Interviewer: The site on barstar, an RNase inhibitor from Actinomadura coerulea, mixes greasy side chains with acidic ones. How does a nanobody cover the first kind while satisfying the second?

The target: MTSPPHWLTLTSDPVPGAVDGHACRTRAAFFHEAARALDLPDYFGHNWDALLDCLRDLDQPALTVARADELLAEEDPRDLAILLEILAEREVPTTFAAAPERMPVLRTRLAAALP

The starting nanobody: QVQLVESGGGLVQAGGSLRLSCAASGNLFLAKTVGWYRQTPGSQRELVATIEPVFGLFAGNTNYVDSVKGRFTISGDNAKNTVYLQMSSLKPEDTAVYYCNLKKFSYLRGKEYDYWGQGTQVTVSS

Co-folded model of the target and the binder:
Amino acid sequence: MTSPPHWLTLTSDPVPGAVDGHACRTRAAFFHEAARALDLPDYFGHNWDALLDCLRDLDQPALTVARADELLAEEDPRDLAILLEILAEREVPTTFAAAPERMPVLRTRLAAALP
Amino acid sequence: QVQLVESGGGLVQAGGSLRLSCAASGNLFLAKTVGWYRQTPGSQRELVATIEPVFGLFAGNTNYVDSVKGRFTISGDNAKNTVYLQMSSLKPEDTAVYYCNLKKFSYLRGKEYDYWGQGTQVTVSS
């Protein structure tokens, strides 16, 4: 059994107001939605390095994703790994939600995102 | 940056036991291996034992050099970010400086990072 890191919560409970993983199946769509959800500054460059830099500057950032089993699902698995690496850098409190029947898919994708 | 600090070395009689600790600071989420190497004067460092973390947790596969199998156990305490080497049935040939090592991959940077502790002396007397 593998426990997620302490900053990452997996749930099947409803998560209102979350970034919708279904709307974030690509990298570009994720950056667009993350910019809105995290209130990232106008200078955010819509790339992984820019996200890391912005998260370093935010006061108490937190990320909640609904349908997280679909997050970045059209991209190479390395993109999910990069996102997790960036969130881990600041231990950004993160909630990934998925329907109970989709939770095994989410857990498999998270496990595959490790080096 | 990751920093590693070893402790627990010392002098012990043959047949005795010793527990080494490696306290890690920094982000371990993408650590590929964490483990122990040892070195005697005039030789290269040799692998002793490793653990492959999962999500930065010390729960993955372990590996041991043949000469320590059944005598040494690697384990971790995730709450303390600490890896242990429990050494039992110690022999004079186990005398060495023991170094903690962590290998970490960054998908963002596309490269592997290699971190070493300062080393701790283990001396096993007859």

Designer: Here, numbering each chain sequentially, its CDR1 lays F29 against target P5, W7, L84, E85, A88 and L114. In CDR3, S106 and the backbone of Y107 and L108 hydrogen-bond to target E85, while R109 pairs with target D49. All structures and binding outcomes here are computed, and none is measured.

Interviewer: Is the S106K variant predicted to bind more strongly?

Designer: No, far more weakly. Binder S106 hydrogen-bonds to target E85, and with lysine no reliable pose emerges. Despite its complementary charge, lysine may be too long for this spot.

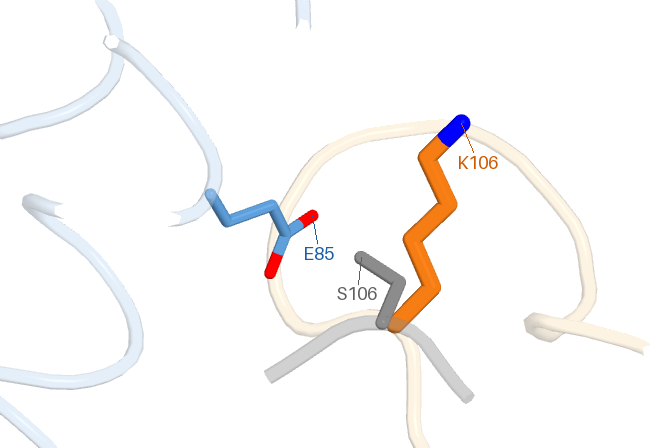
S106K near target E85, with the old side chain gray, the new one orange and target residues blue. The close-ups each come from a single predicted structure, whose polar contacts are dashed; the description keeps to bonds found in a majority of the models.

Interviewer: Is predicted binding stronger or weaker with L28T+P53I+F55G+G56L?

Designer: Stronger, and this becomes the reference. In CDR2, F55 gives up its packing on target T2, P5 and L114, while the new L56 takes over P5 and L114. Binder positions 28 and 53 make no steady contact before or after. Leucine may cover that nonpolar patch better, but no replacement can be credited alone.

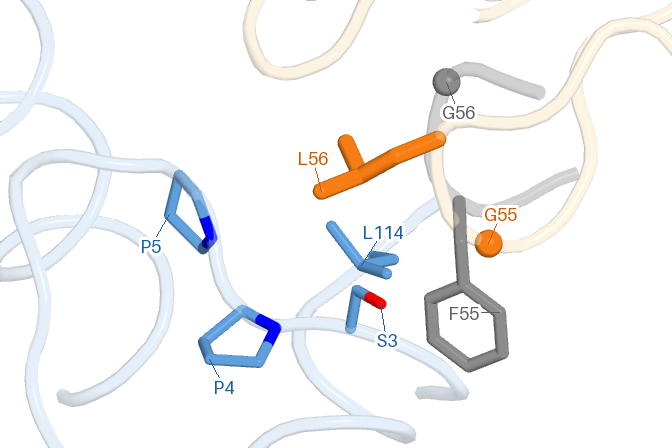
F55G and G56L near target P5 and L114, with the old binder laid onto the new pose.

Interviewer: Does L56V make a better or worse binder in the predictions?

Designer: A worse one. Leucine rests on target P5 and L114, whereas valine only grazes T2. The shorter side chain apparently cannot reach the patch.

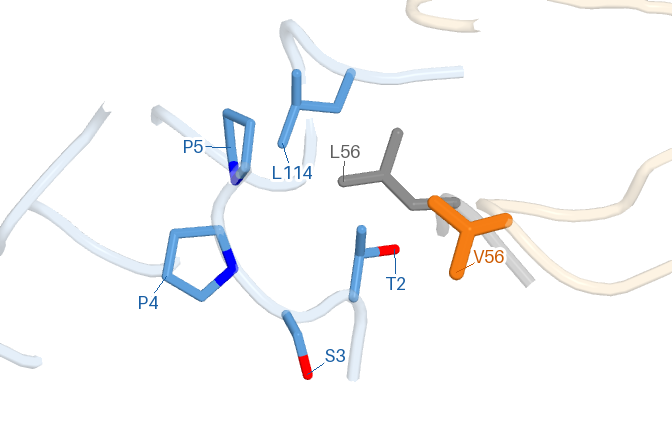
L56V near target T2, P5 and L114.

Interviewer: With A31M, would the modelled complex be more or less stable?

Designer: Less stable. Alanine and methionine at this CDR1 position both just brush target P115, so the contacts don't explain the loss.

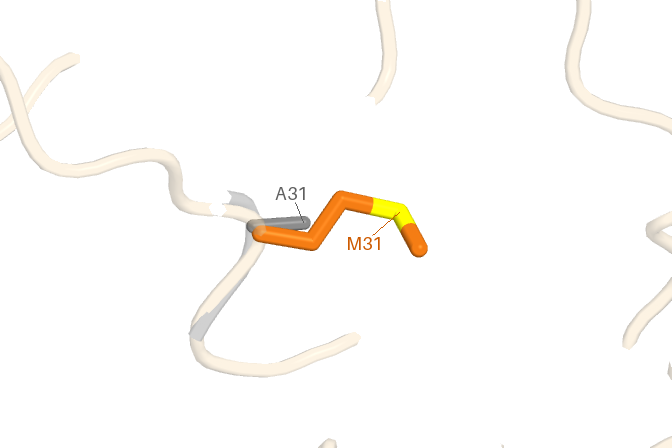
A31M, with no target residue close enough to be drawn.

Interviewer: Is L108G expected to strengthen binding?

Designer: No, it appears to weaken it greatly. Binder L108 packs against target I82 and bonds to E85 through its backbone, and the glycine variant has no dependable placement. Glycine removes the nonpolar side chain and probably loosens that backbone.

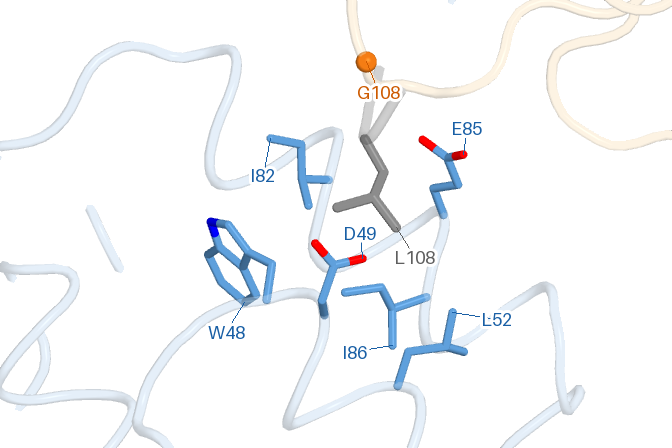
L108G laid onto the earlier design's pose, near target W48, I82 and E85.

Interviewer: Stronger or weaker predicted binding for L57E?

Designer: Stronger, so it joins the reference. This CDR2 leucine skims target T2, and glutamate skims T2 and S3, which explains little. A charged side chain may simply suit a mostly exposed position.

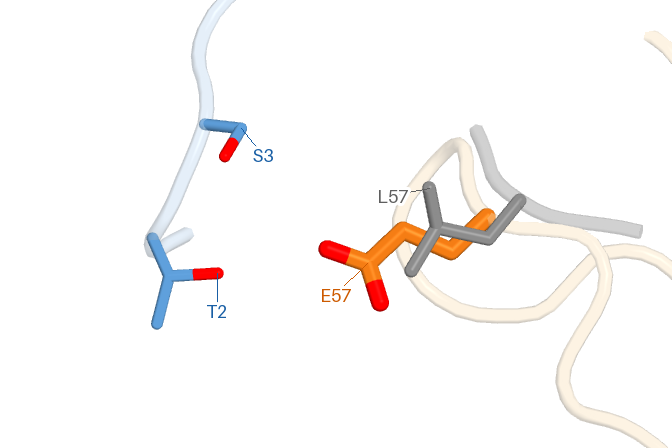
L57E near target T2 and S3.

Interviewer: Would T28I+L56G+E57V+L108F give a better or worse predicted binder?

Designer: A much worse one, with no trustworthy pose. It removes the leucine covering target P5 and L114, drops the glutamate at 57 and puts a bulkier ring where L108 meets target I82. Any of these could contribute.

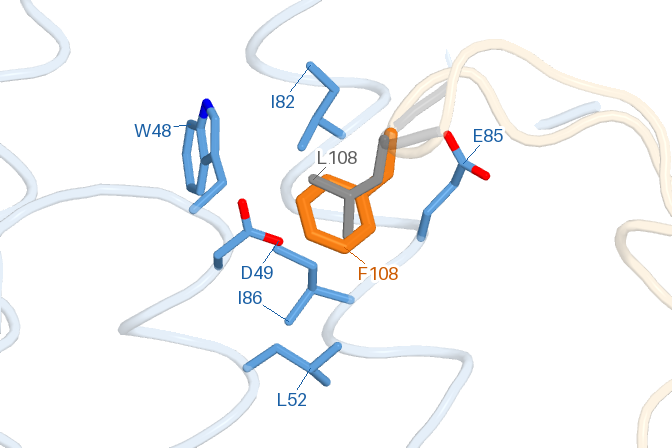
L108F near target W48, I82 and E85.

Interviewer: Is the computed complex more or less stable with T28I+F29L+T33S+G55F?

Designer: Far less stable, and its arrangement is uncertain. Binder T28 and T33 have no steady target contact and G55 has very little, but F29 fills the patch around target W7 and L84. Losing that ring is a plausible cause, though it isn't isolated.

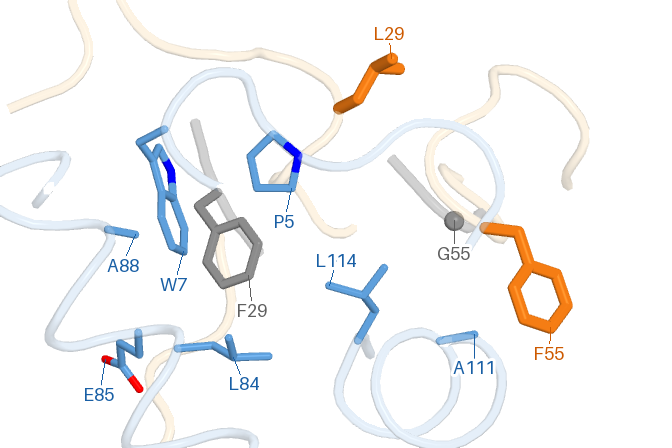
F29L and G55F laid onto the earlier design's pose, near target W7, L84 and L114.

Interviewer: Does the S106D variant bind more strongly in the predictions?

Designer: No, much more weakly, without a credible pose. Aspartate replaces a hydrogen-bond donor with a negative charge beside target E85. Since lysine also fails, I infer that the position needs a small, neutral donor.

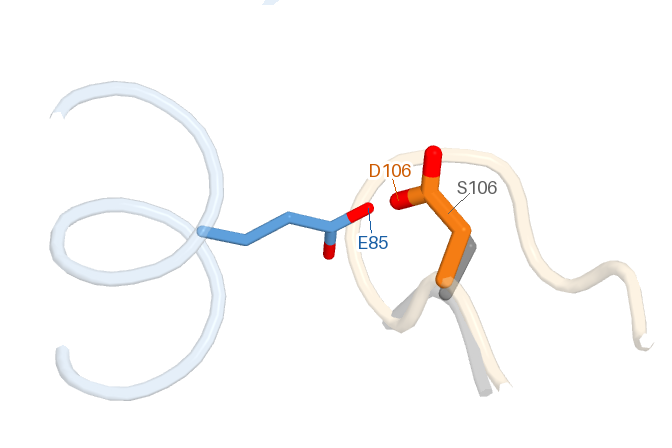
S106D laid onto the earlier design's pose, near target E85.

Interviewer: Which word fits predicted binding with G55F alone, stronger or weaker?

Designer: Weaker. Glycine hardly meets target L114, and the restored phenylalanine packs on target M1. However, binder K32 loses target P115, and binder L56 loses L114. The ring seems to gain a peripheral contact at the expense of more useful ones.

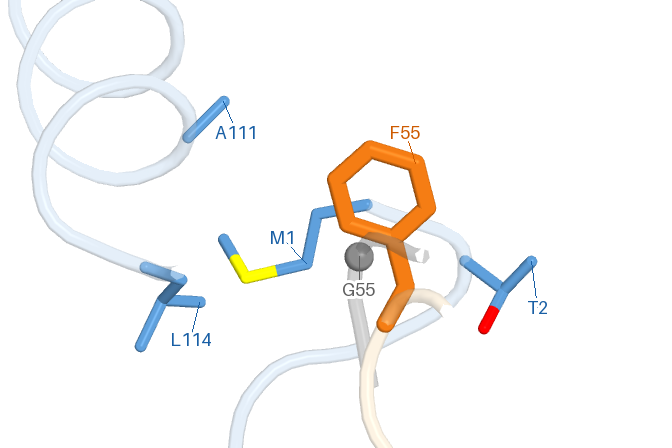
G55F near target M1, T2 and L114.

Interviewer: Is N27A+F29G+L30Y+S106D predicted to be a better or worse binder?

Designer: Far worse, and it cannot be placed with confidence. Binder N27 only edges target A88 and E89, but the variant also deletes the F29 ring and alters L30, which lies against target E85, L114 and P115. S106D is already very damaging alone, so the others can't be judged.

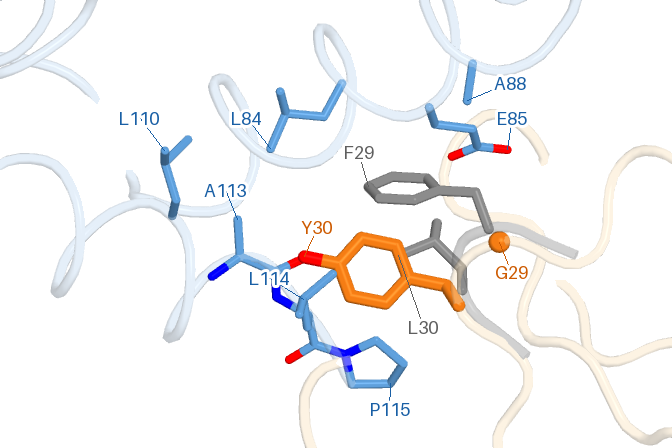
F29G and L30Y laid onto the earlier design's pose, near target E85, L114 and P115.

Interviewer: Would Y107D leave the modelled complex more or less stable?

Designer: Much less stable, with no convincing pose. Binder Y107 leans on target A81 while its backbone bonds to E85. Aspartate gives up the ring and probably repels that glutamate.

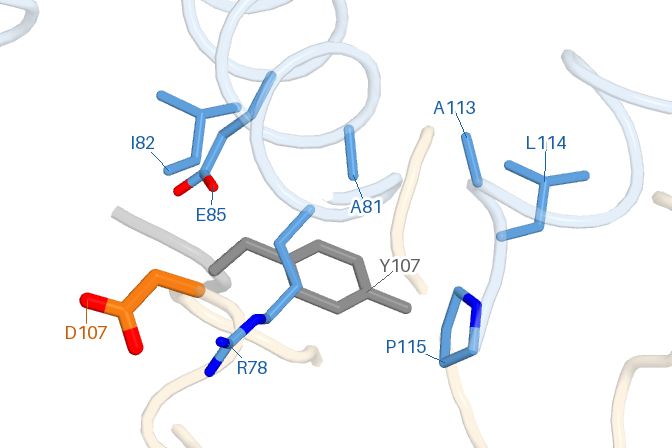
Y107D laid onto the earlier design's pose, near target A81, I82 and E85.

Interviewer: Is F105M predicted to tighten binding?

Designer: Yes, by a large margin, and it enters the reference. This CDR3 phenylalanine makes no steady target contact, whereas methionine packs on target P115. Its flexible, nonpolar chain can presumably settle against the proline where a rigid ring cannot.

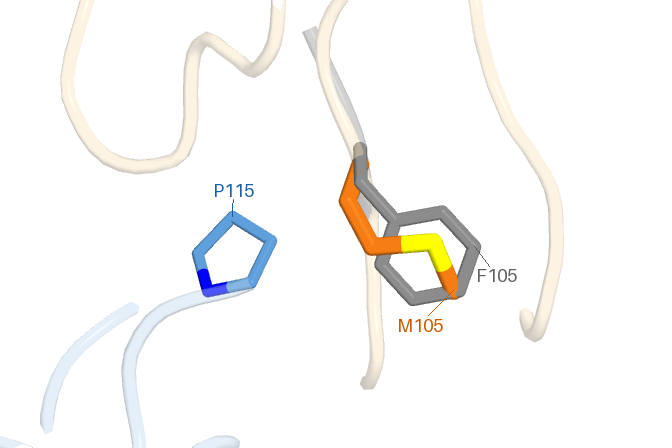
F105M near target P115.

Interviewer: For N27Q+G55H+L56I+L108N, is the expected binding stronger or weaker?

Designer: Far weaker, and the pose is unresolved. Binder positions 27 and 55 are only marginally in contact, but isoleucine reshapes the side chain on target P5 and L114, and asparagine puts a polar group where L108 meets target I82. The individual effects can't be separated.

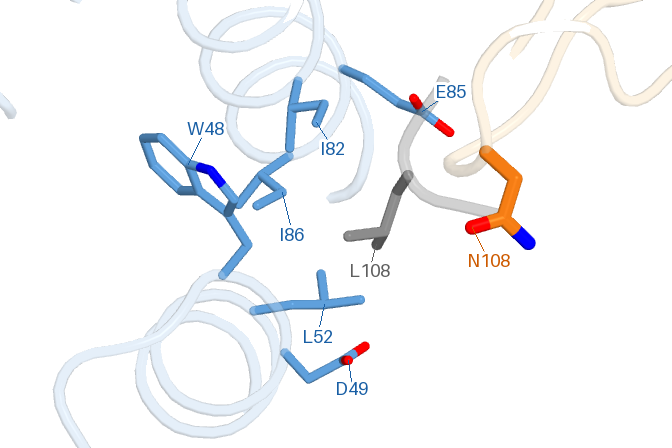
L108N laid onto the earlier design's pose, near target W48, I82 and E85.

Interviewer: Do the predictions make N27V+F29L+L108K+R109H a better or worse binder?

Designer: Much worse, again without a reliable pose. Besides changing the peripheral N27, it shrinks F29, brings a charge toward target I82 and replaces the arginine that forms a salt bridge with target D49. Histidine is shorter and mostly neutral, but the damage may well be shared.

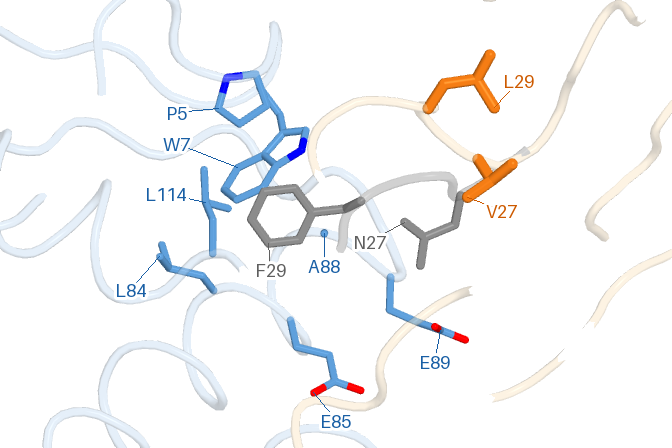
F29L and N27V laid onto the earlier design's pose, near target W7, L84, A88 and E89.

Interviewer: With A31P, is the predicted complex more or less stable?

Designer: Far less stable, with no clear placement. Binder A31 has only glancing contact with target P115, so lost packing is an unlikely explanation. Proline may distort the loop carrying F29, L30 and K32, and the methionine result also suggests that this position prefers alanine.

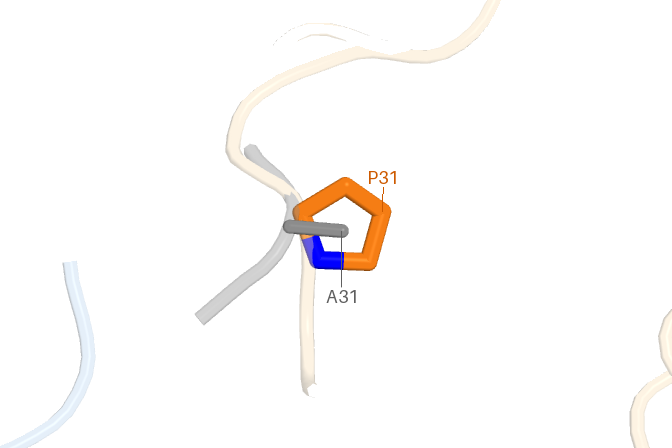
A31P laid onto the earlier design's pose, with no target residue close enough to be drawn.

Interviewer: Which design comes out best overall?

Designer: The one carrying L28T+P53I+F55G+G56L+L57E+F105M. It is predicted to bind far better than the start, with a confidently modelled interface.

Its sequence: QVQLVESGGGLVQAGGSLRLSCAASGNTFLAKTVGWYRQTPGSQRELVATIEIVGLEFAGNTNYVDSVKGRFTISGDNAKNTVYLQMSSLKPEDTAVYYCNLKKMSYLRGKEYDYWGQGTQVTVSS

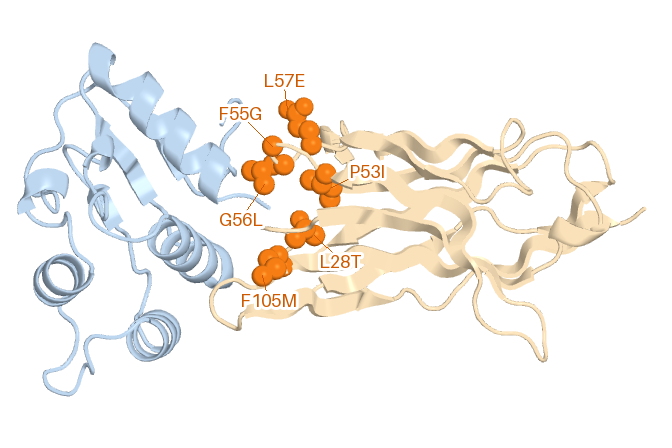
The whole final complex, with the target pale blue, the binder pale orange and side chains that differ from the start as orange spheres.

Interviewer: What does this target want from a binder?

Designer: The predictions favor nonpolar cover around a well-satisfied target E85. That means a small, neutral donor at binder 106, with Y107 on target A81 and leucine at 108 on target I82, both offering their backbone to E85. Toward the target's chain ends, they favor a leucine at binder 56 that reaches P5 and L114, and a flexible methionine at 105 against P115, with glutamate at the neighbouring CDR2 position 57.

The best design also keeps F29 on the patch around target W7 and L84, L30 and K32 on target P115, and R109 paired with target D49, though none of these is tested alone. The predictions argue against charge at binder 106, aspartate at 107, glycine at 108, a shortened side chain at 56, a bulky ring at 55 beside L56, and methionine or proline in place of A31.